# Reading a nanobody interface on a phage tail protein, one step at a time

The target is a phage tail protein from Burkholderiaceae, possibly one domain of it: MIDFNGYCHDLMIATIKAHYPGMEHGRDFLVAHRIHPDTGKQDGDPFILAWHSDVDRPADDQIHALFQANEATYRAARIRECRDFALLDTDGKADVPSDAPESMKATCSQWAAYRQALRDITEQPNFPFDVAWPETPAPNDPPPRKRSDSPRA

The starting binder is a nanobody, numbered straight through from its first residue: QVQLQESGGGLVQAGGSLRLSCAASGGTVGHYAMGWFRQAPGKEREFVAASSWYDGSTYYADSVRGRFTISRDNAKNTVYLEMNSLKPEDTAVYYCAASLIDWSYLLLRSLVDFWGQGTQVTVSS

Structure prediction before any mutation:
Amino acid sequence: MIDFNGYCHDLMIATIKAHYPGMEHGRDFLVAHRIHPDTGKQDGDPFILAWHSDVDRPADDQIHALFQANEATYRAARIRECRDFALLDTDGKADVPSDAPESMKATCSQWAAYRQALRDITEQPNFPFDVAWPETPAPNDPPPRKRSDSPRA
Amino acid sequence: QVQLQESGGGLVQAGGSLRLSCAASGGTVGHYAMGWFRQAPGKEREFVAASSWYDGSTYYADSVRGRFTISRDNAKNTVYLEMNSLKPEDTAVYYCAASLIDWSYLLLRSLVDFWGQGTQVTVSS
């Protein structure tokens, strides 16, 4: 599950894109984070893995300071993007044919509730901080969709 | 330190299928970005497939997309590469790879921290 309350590489990507117009993750730069081998959790802040541009590469700490100065804006944008992808990914799952079996109607009702919780995510009391992401009705769902930006090796 | 052991390689005719396994010991596959690379004779080791640590998304080289599937079984501490519609060009030694650096896309060869010993896949025409 994505930690919307941490400082992940997606937030660093959003910060870079906002302050370096026209640059794309994968094409022009790559951002990564380390994994702690014992806990399996993110180990430290994200960092610039590669920079494929004539623009001078910023220091990681410069980007982190820009993130901190704009944290609420970037967290809100990240959460809205993830919500929009989750709504797109579940489009049609709440649709109920009039002749559907009762078990299908219950499943579709669960998807409708999930999608409504997604629409309401910006109304949570501490948004864009301390966000509680709605639980999917199908716990084996594929991971959330990402933006279409493709990294380059 | 994690140790990786591949198995499931062999000789197969073009159009056939194989499933490679990468069993991990001394560490947990769920704590790494995991992937597969391959090396044909006289060529550099090239990326084949990756499974991101961050969200489990899968990524493939263009040459194998639609034919190969990477998956994880955390209960067995194992990563798989299911290879279908095999071509003679897929002939190579296949290596399991693990990295403590994740960027939710390809697995970069230079960032691989642990390699398996490799398993030979030979696709006859």

Every structure, contact and verdict on binding below is a computer prediction judged at the interface, not a laboratory measurement.

## Ala33Leu/Tyr54Ile/Ser104Asn

Three binder loops change here. In CDR1, Ala33 makes only slight contact with the target's Ile35. In CDR2, Tyr54 packs against the target's Ile2, Cys8, His9 and His33. In CDR3, Ser104 hydrogen-bonds to the target's His9 and Lys146 and rests against His9. Is predicted binding tighter or looser after Ala33Leu/Tyr54Ile/Ser104Asn?

Much looser, according to the model. It can no longer place the binder with any certainty, so there are no new contacts to read. Isoleucine lacks tyrosine's aromatic ring and hydroxyl, which may matter beside His9, but three changes made together cannot be told apart. The starting binder remains the working design.

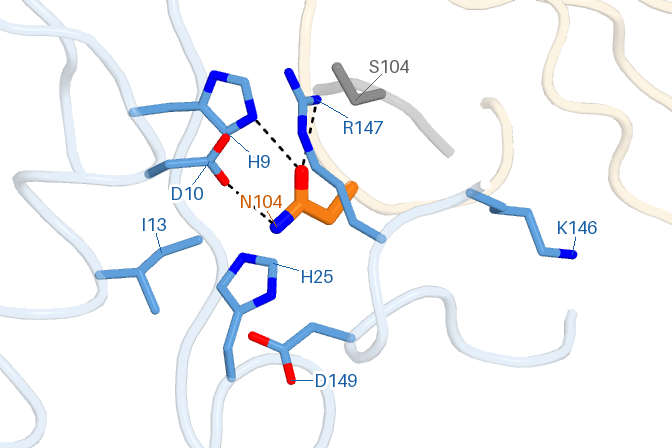
Ser104Asn near target residues His9, Asp10 and Lys146, with the old side chain in gray, the new one in orange and the target's residues in blue. Dashes in these pictures mark polar contacts in a single prediction; only those that persist from model to model count as bonds in the text.

## Tyr32Thr

This step has a single change. Tyr32 sits in CDR1 and only grazes the target's Ile35 and Pro37. Could Tyr32Thr boost the binder's predicted affinity for the target?

No, it likely reduces binding, and by a large margin. The predicted placement becomes unreliable. Such light contacts do not explain so big an effect. One possibility is that the large aromatic ring helps hold the binder's own loops in shape, a job that small threonine could not do. The working design keeps Tyr32.

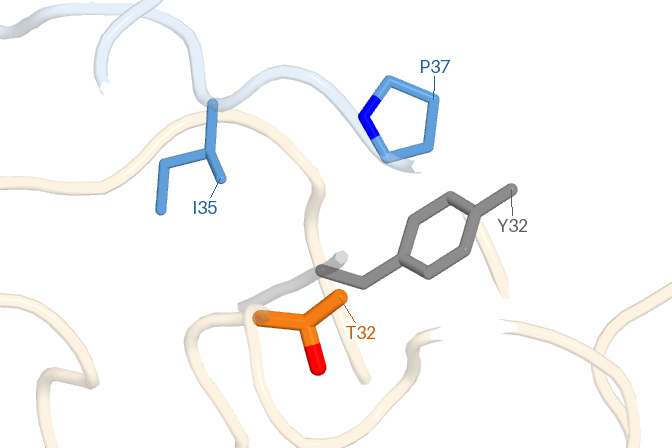
Tyr32Thr near target residues Ile35 and Pro37.

## Ser57Leu/Ser99His/Leu100Phe

Ser57, in CDR2, lies near the target's Lys146 with little real contact. Ser99, in CDR3, does much the same near Ile35. Its neighbor Leu100 does more: its backbone hydrogen-bonds with the backbone of the target's Ile35, and it packs on Ile35 and Pro37. If Ser57Leu/Ser99His/Leu100Phe were made, would you expect a stronger or weaker binder?

Weaker, by a wide predicted margin. The model loses its grip on where the binder sits. All three new side chains are larger than the old ones, so crowding is a reasonable suspicion, though no single change can be blamed. The working design stays as it was.

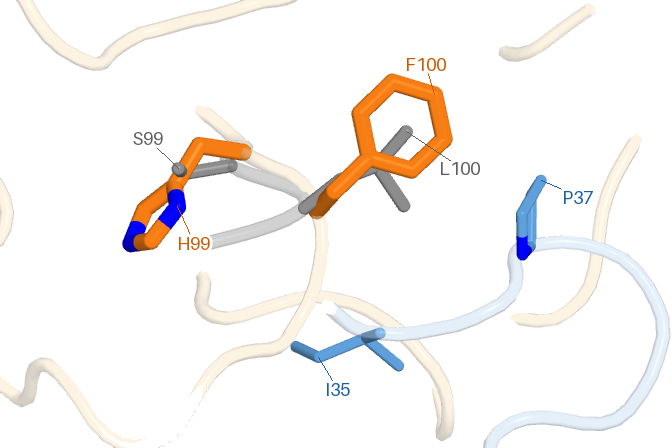
Leu100Phe and Ser99His near target residues Ile35 and Pro37, with the variant laid onto the earlier design's pose.

## Tyr54Phe/Leu108Arg/Leu111Phe

Tyr54 again touches the target's Ile2, Cys8, His9 and His33. Two CDR3 leucines join it: Leu108 packs on the target's Ala153, and Leu111 on Leu49. Would Tyr54Phe/Leu108Arg/Leu111Phe make predicted binding tighter or looser?

Looser, and strongly so. Phe54 and Phe111 keep the contacts of the residues they replace. Arg108, however, leaves Ala153 and makes only a glancing contact with Leu30. Elsewhere, the binder's Asp55 loses its salt bridge with the target's Lys146, Leu100 comes away from Ile35, and Trp103 from Leu30. Placing a charged side chain where an oily one met alanine may be part of the cost, but the three changes are not separated. None is kept.

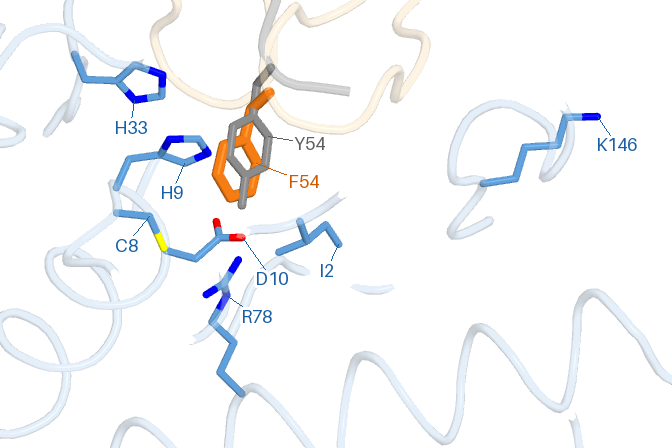
Tyr54Phe near target residues Ile2, Cys8, His9 and His33.

## Tyr54Trp/Gly56Ile/Tyr105Ile

Tyr54 is now exchanged for a larger aromatic. Gly56, also in CDR2, lies close to the target's Pro143 without gripping it, and Tyr105 in CDR3 packs on Pro151. Could Tyr54Trp/Gly56Ile/Tyr105Ile boost predicted affinity?

No, it likely reduces binding, a clear loss. Trp54 holds on to His9 and His33 but gives up Ile2 and Cys8. Ile56 finds no lasting partner on the target, and Ile105 swaps Pro151 for His25. Leu100 also loses its packing on Ile35. Tryptophan's extra bulk may not fit where tyrosine did, though the other two changes could share the blame. The working design is unchanged.

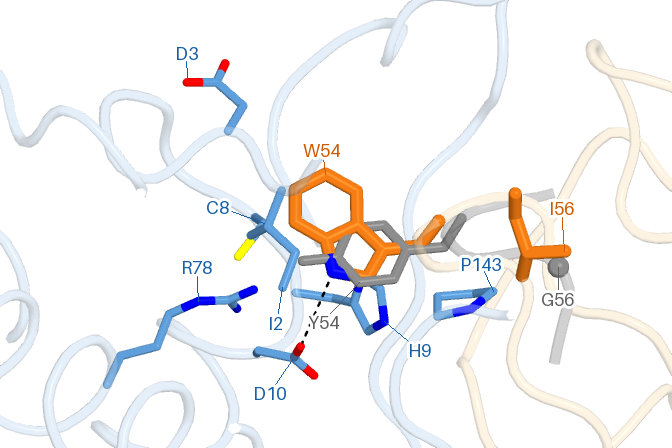
Tyr54Trp and Gly56Ile near target residues Ile2, Cys8, His9 and Pro143.

## Tyr54Phe/Asp102Ser/Tyr105Phe

Asp102, in CDR3, joins its backbone to that of the target's His33 by hydrogen bonding. Tyr54 packs on Ile2, Cys8, His9 and His33, and Tyr105 on Pro151. With Tyr54Phe/Asp102Ser/Tyr105Phe in place, would you call the predicted result a stronger or weaker binder?

Weaker, by a large margin. The whole binder shifts on the target. Ser102 actually gains hydrogen bonds to His33 and packs on His33 and Ile35, yet Phe54 ends up against Ser150 and Phe105 against Leu30. Asp55 loses its salt bridge with Lys146, and Ser104 its hydrogen bond to His9. The lesson is that local gains need not pay for a displaced interface, although which change moves it is unclear. The working design carries on without them.

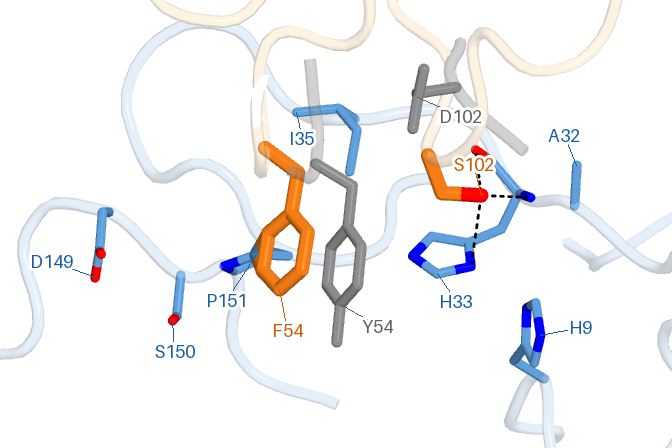
Tyr54Phe and Asp102Ser near target residues His9, His33, Ile35 and Ser150, with the old binder laid onto the new pose.

## Leu100Ile/Asp102Pro/Ser104Asp

These three CDR3 residues run along one stretch of the target. Leu100 and Asp102 pair backbone to backbone with Ile35 and His33, Leu100 also packs on Ile35 and Pro37, and Ser104 hydrogen-bonds to His9 and Lys146. Is predicted binding tighter or looser after Leu100Ile/Asp102Pro/Ser104Asp?

Looser, again by a lot, with no dependable placement left to inspect. Proline restricts the backbone, which is a plausible handicap at a position that works through its backbone. Still, the trio was tested only as a set. The working design does not change.

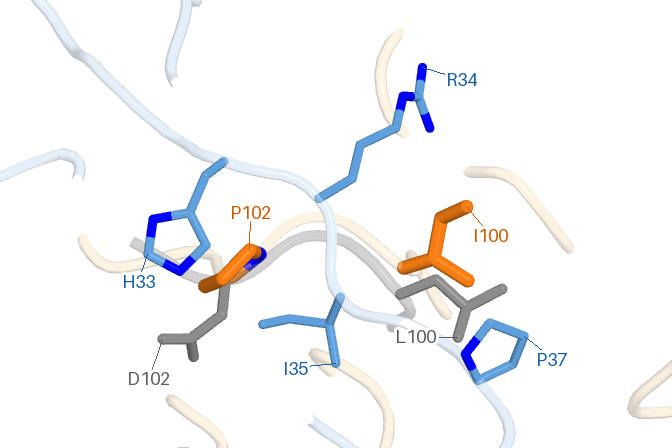
Leu100Ile and Asp102Pro near target residues His33, Arg34, Ile35 and Pro37.

## Ser99Lys/Leu100Ile/Asp102Phe

The same CDR3 stretch is altered differently. Ser99 lightly touches the target's Ile35, while Leu100 and Asp102 keep their backbone pairing with Ile35 and His33. Could Ser99Lys/Leu100Ile/Asp102Phe boost the binder's predicted affinity?

No, it likely reduces binding severely. The model cannot settle on a binding position. Lysine brings a positive charge close to oily Ile35, and phenylalanine replaces a charged residue with a greasy one; either could hurt, and the combination does not say which. All three changes are dropped.

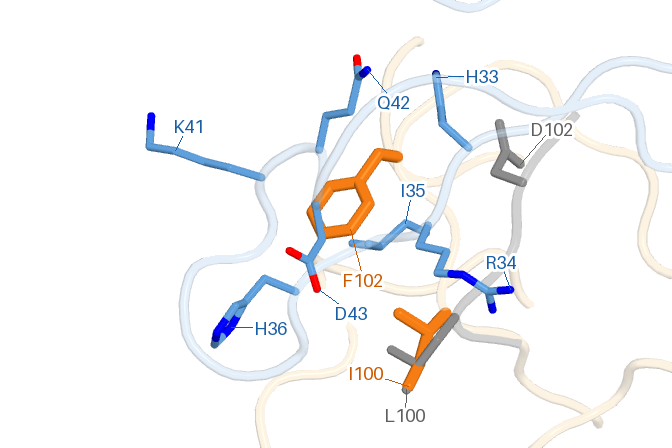
Leu100Ile and Asp102Phe near target residues His33, Arg34 and Ile35, with the variant laid onto the earlier design's pose.

## His31Arg/Trp53Arg/Trp103Phe

His31, in CDR1, hydrogen-bonds to the backbone of the target's Pro37 and packs on Pro37, Thr39 and Gly40. Trp53, in CDR2, spreads over His33, Ile35, Gly40, Lys41 and Gln42 and hydrogen-bonds to Gly40's backbone. Trp103, in CDR3, packs on Leu30, Ala32 and Pro151. Suppose His31Arg/Trp53Arg/Trp103Phe is made: is the predicted binder stronger or weaker?

Weaker, and greatly so, with the binding position left undefined. Two arginines add positive charge near the target's Lys41, so repulsion is one likely contributor. The effect of Trp103Phe is hidden inside the set. The working design retains His31 and both tryptophans.

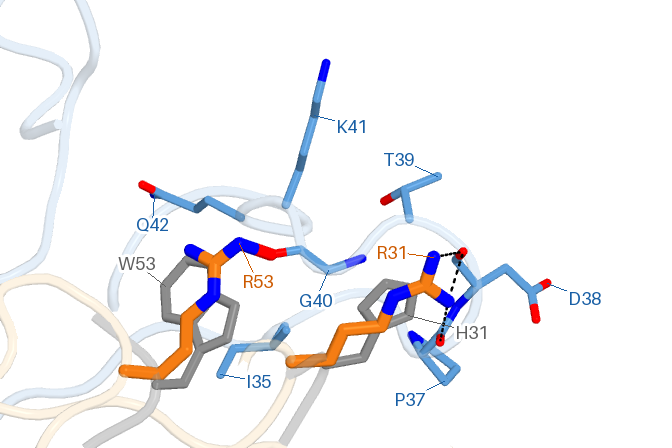
His31Arg and Trp53Arg near target residues Pro37, Thr39, Gly40 and Lys41.

## Trp53Ala/Tyr54Phe/Leu106Ser

Trp53 has the broad contacts just described, from His33 to Gln42. Tyr54 touches Ile2, Cys8, His9 and His33, and Leu106 in CDR3 only brushes Ala153. Does Trp53Ala/Tyr54Phe/Leu106Ser make predicted binding tighter or looser?

Neither, really; the prediction is about level. Ala53 keeps only a faint contact with Ile35, Phe54 keeps all of tyrosine's packing, and Ser106 has no steady partner. Asp102 now packs on Ile35, and Tyr105 moves from Pro151 to Gly26, while Leu100 loses Ile35 and Asp55 comes near the like-charged Asp10. The contacts do not fully explain why losing so much tryptophan surface costs so little here. With no gain, the working design stays.

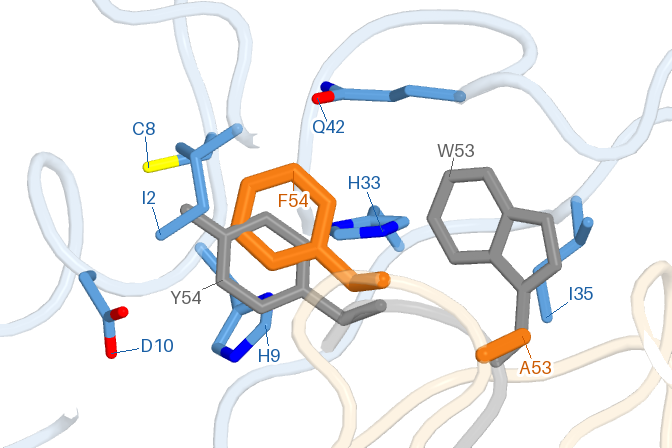
Tyr54Phe and Trp53Ala near target residues Cys8, His9, His33 and Ile35.

## Asp102Trp

Asp102 is changed alone this time. Its listed contact is the backbone pairing with the target's His33. Could Asp102Trp boost predicted affinity?

No, it likely reduces binding, and the drop is large. The predicted complex loses its definition. Backbone pairing does not depend directly on the side chain, but a bulky tryptophan may not fit where the two chains run so close. Because nothing else changed, the loss belongs to this substitution. Asp102 stays in the working design.

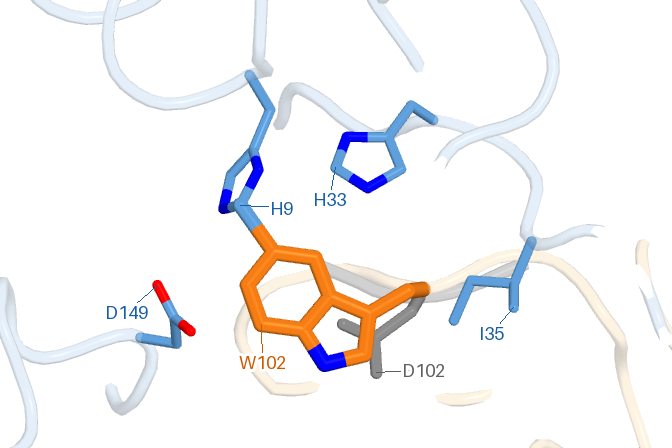
Asp102Trp near target residues His9, His33 and Ile35.

## Tyr54Trp/Asp102Thr/Leu111Thr

Tyr54 packs on Ile2, Cys8, His9 and His33; Asp102 pairs its backbone with His33; Leu111 packs on Leu49. If Tyr54Trp/Asp102Thr/Leu111Thr were made, would the predicted binder be stronger or weaker?

Weaker, by a large margin, and without a trustworthy placement. Threonine is smaller and more polar than leucine, so it is probably a poorer match for oily Leu49. That is only one candidate among three. The working design is left alone.

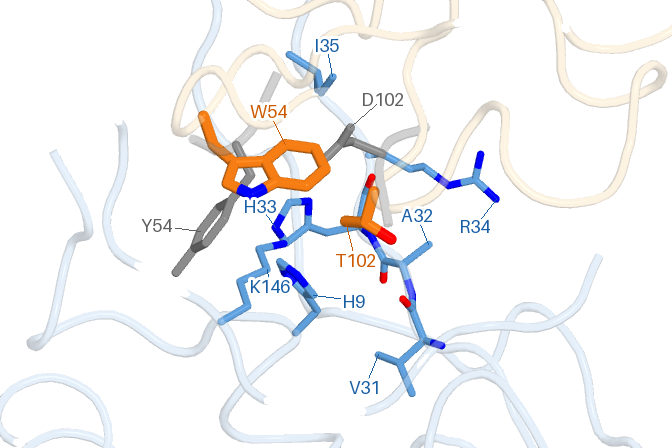
Tyr54Trp and Asp102Thr near target residues His9, His33 and Ile35, with the variant laid onto the earlier design's pose.

## Trp103Ile

Trp103, in CDR3, packs on the target's Leu30, Ala32 and Pro151. Would Trp103Ile on its own make predicted binding tighter or looser?

Tighter, a clear predicted improvement. Ile103 packs on Leu49 instead. Around it, Asp102 gains a hydrogen bond to His9, and Ser104 trades its bond to His9 for one to Asp10. There are losses too: His31 no longer packs on Pro37, and Asp55 gives up its salt bridge with Lys146. A compact, oily side chain probably suits this apolar patch better than a bulky ring. Trp103Ile is carried forward, and the working design now has Ile103.

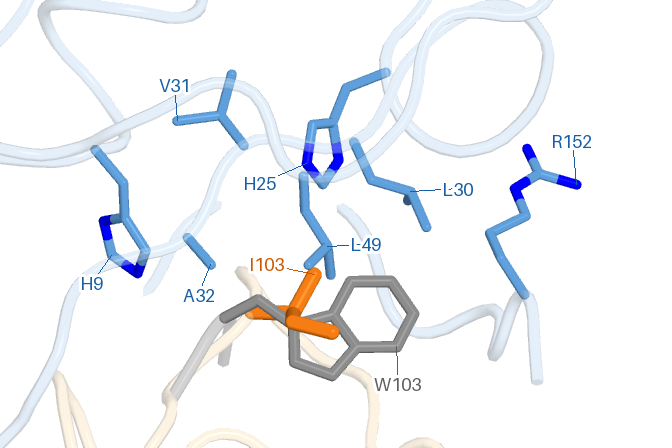
Trp103Ile near target residues Leu30, Ala32 and Leu49.

## Trp53Arg/Tyr54Phe/Ile103Phe

In the updated design, Ile103 packs on the target's Leu49. Trp53 still covers His33, Ile35, Gly40, Lys41 and Gln42, and Tyr54 still meets Ile2, Cys8, His9 and His33. Could Trp53Arg/Tyr54Phe/Ile103Phe boost predicted affinity?

No, it likely reduces binding sharply, and the binder's position becomes uncertain. Arginine at 53 again puts positive charge near Lys41, a likely problem, but Phe103 may contribute as well. The working design keeps Trp53, Tyr54 and Ile103.

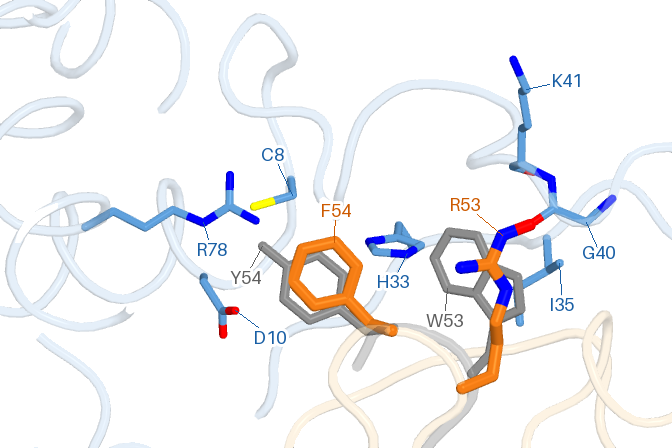
Tyr54Phe and Trp53Arg near target residues Cys8, His33, Gly40 and Lys41.

## Ser57Arg/Ser104Tyr/Leu106Val

Ser57, in CDR2, has slight contact with the target's Arg145 and Lys146. In CDR3, Ser104 packs on His9 and hydrogen-bonds to Asp10, and Leu106 packs on Leu30 and Arg152. With Ser57Arg/Ser104Tyr/Leu106Val, is the predicted binder stronger or weaker?

Stronger, a clear gain. Tyr104 packs on His9, Asp10, Ile13 and His25, and its backbone pairs with that of Val31. Arg57 packs on Phe85 despite sitting near the like-charged Arg147. Val106 makes only light contact with His25 and Leu30. Nearby, Tyr54 gains a hydrogen bond to Asp10 and Ile103 packs on Leu30 and Ala32, while Trp53 loses its packing on Gly40. Tyrosine's larger surface offers a sensible explanation, but this step alone cannot assign the credit. All three changes join Ile103 in the working design.

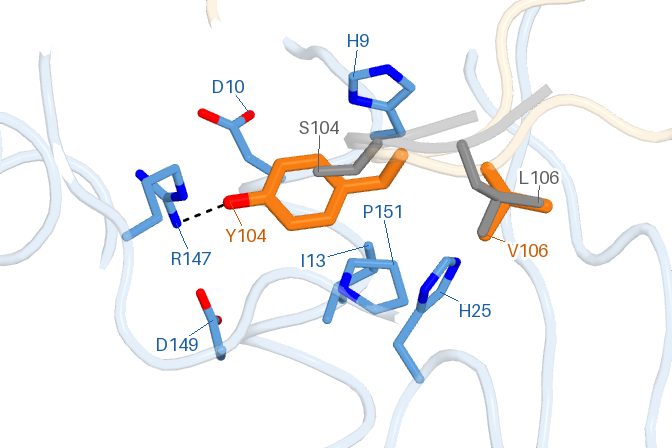
Ser104Tyr and Leu106Val near target residues His9, Asp10, Ile13 and His25.

## Trp53Gly/Ser99Ile/Leu100Ile

Trp53 now packs on His33, Ile35, Lys41 and Gln42 and hydrogen-bonds to Gly40's backbone. Ser99 barely meets Ile35. Leu100 pairs its backbone with Ile35 and packs on Pro37. Is predicted binding tighter or looser after Trp53Gly/Ser99Ile/Leu100Ile?

Looser, by a great deal, with no clear binding position. Glycine has no side chain to replace tryptophan's wide surface, which probably hurts, but the two neighboring CDR3 changes remain possible causes. The working design is unchanged.

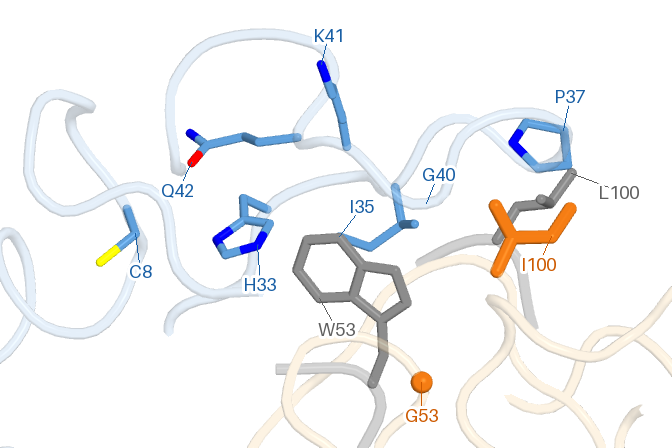
Trp53Gly and Leu100Ile near target residues His33, Ile35, Pro37 and Lys41.

## Tyr104Ser

This change puts serine back at 104 while leaving Arg57 and Val106 in place. Tyr104 packs on His9, Asp10, Ile13 and His25, with a backbone hydrogen bond to Val31. Could Tyr104Ser boost predicted affinity?

No, it likely reduces binding, a plain loss. Ser104 forms hydrogen bonds to His9 and Asp10, but the packing and the pairing with Val31 are gone. Serine is probably too small to cover this surface, even with good polar contacts. Here position 104 is isolated, so tyrosine's benefit in this design is clear within the prediction. The working design keeps Tyr104.

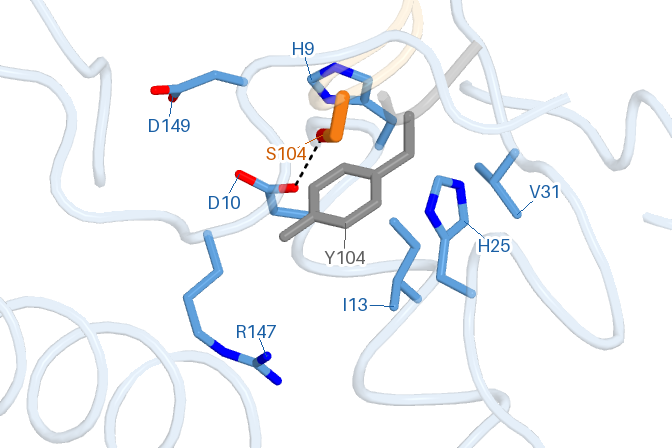
Tyr104Ser near target residues His9, Asp10, Ile13 and His25.

## Trp53Phe

Trp53 packs on His33, Ile35, Lys41 and Gln42 and hydrogen-bonds to the backbone of Gly40. If Trp53Phe were made alone, would you call the predicted result a stronger or weaker binder?

Weaker, by a large margin. Phe53 reaches only Ile35 and Gly40. Tyr54 and Asp102 pack on His33, but Tyr54 loses its contacts with Asp10, Asp102 loses its hydrogen bond to His9, and Asp55 comes near the like-charged Asp10. Phenylalanine is smaller and cannot make tryptophan's side-chain hydrogen bond, a likely reason for the loss. Alanine's level result came in an earlier design and alongside other changes, so the two are not directly comparable. Trp53 stays.

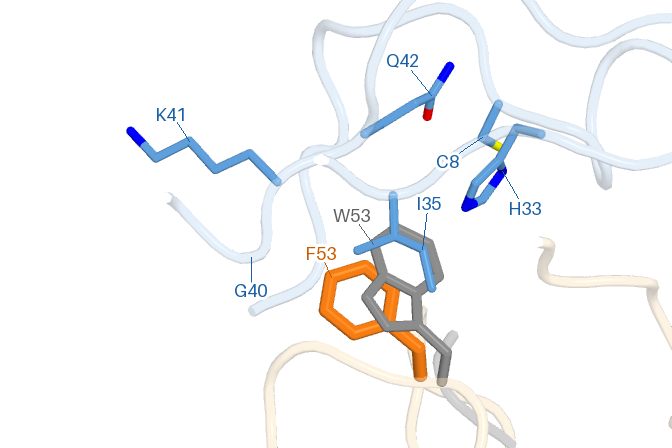
Trp53Phe near target residues His33, Ile35, Gly40 and Lys41.

## The best design

The best design combines Ser57Arg, Trp103Ile, Ser104Tyr and Leu106Val, and it is predicted to bind far better than the starting binder. Its sequence is: QVQLQESGGGLVQAGGSLRLSCAASGGTVGHYAMGWFRQAPGKEREFVAASSWYDGRTYYADSVRGRFTISRDNAKNTVYLEMNSLKPEDTAVYYCAASLIDIYYVLLRSLVDFWGQGTQVTVSS

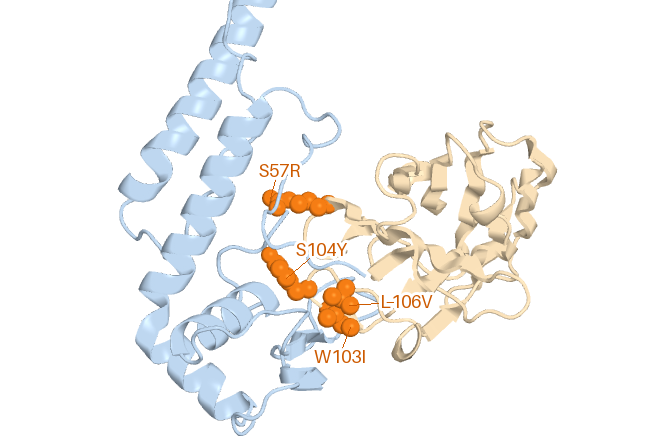
The whole final complex, with the target in pale blue, the binder in pale orange and the side chains that differ from the start shown as orange spheres.

## What this target wants from a binder

The predictions favor a CDR3 that runs along the target's stretch from Leu30 to Ile35. Binder residues 100, 102 and 104 pair their backbones with Ile35, His33 and Val31. Leu100 and Asp102 are best left alone: every set that altered them did much worse, and Asp102Trp did so by itself. Proline at 102 is a particular risk in principle, though it was never tested alone.

At 103, the predictions favor compact, oily isoleucine over tryptophan, facing Leu30, Ala32 and Leu49. Phenylalanine appeared only in sets that failed. At 104, they favor a large aromatic that can pack around His9, Asp10, Ile13 and His25; serine's hydrogen bonds are not enough. Leu111 suits oily Leu49, and the sets that replaced it fared badly.

In CDR2, Trp53 is the safest choice in the final design, spanning His33 to Gln42 and bonding to Gly40's backbone. Arginine there looks unwise beside Lys41, while alanine's level result in the earlier design leaves some doubt. Tyr54 fits the area around Ile2, Cys8 and His9. Phenylalanine can keep that packing, but no replacement improved on tyrosine, and none was tested alone. Arg57 and Val106 came with a successful set, so their own value is unproven.

In CDR1, His31 reaches Pro37, Thr39 and Gly40, and Tyr32 should stay even though it scarcely touches the target. Above all, the predictions warn against adding bulk or charge where the chains run close, and against trusting one new hydrogen bond when the surrounding packing is lost.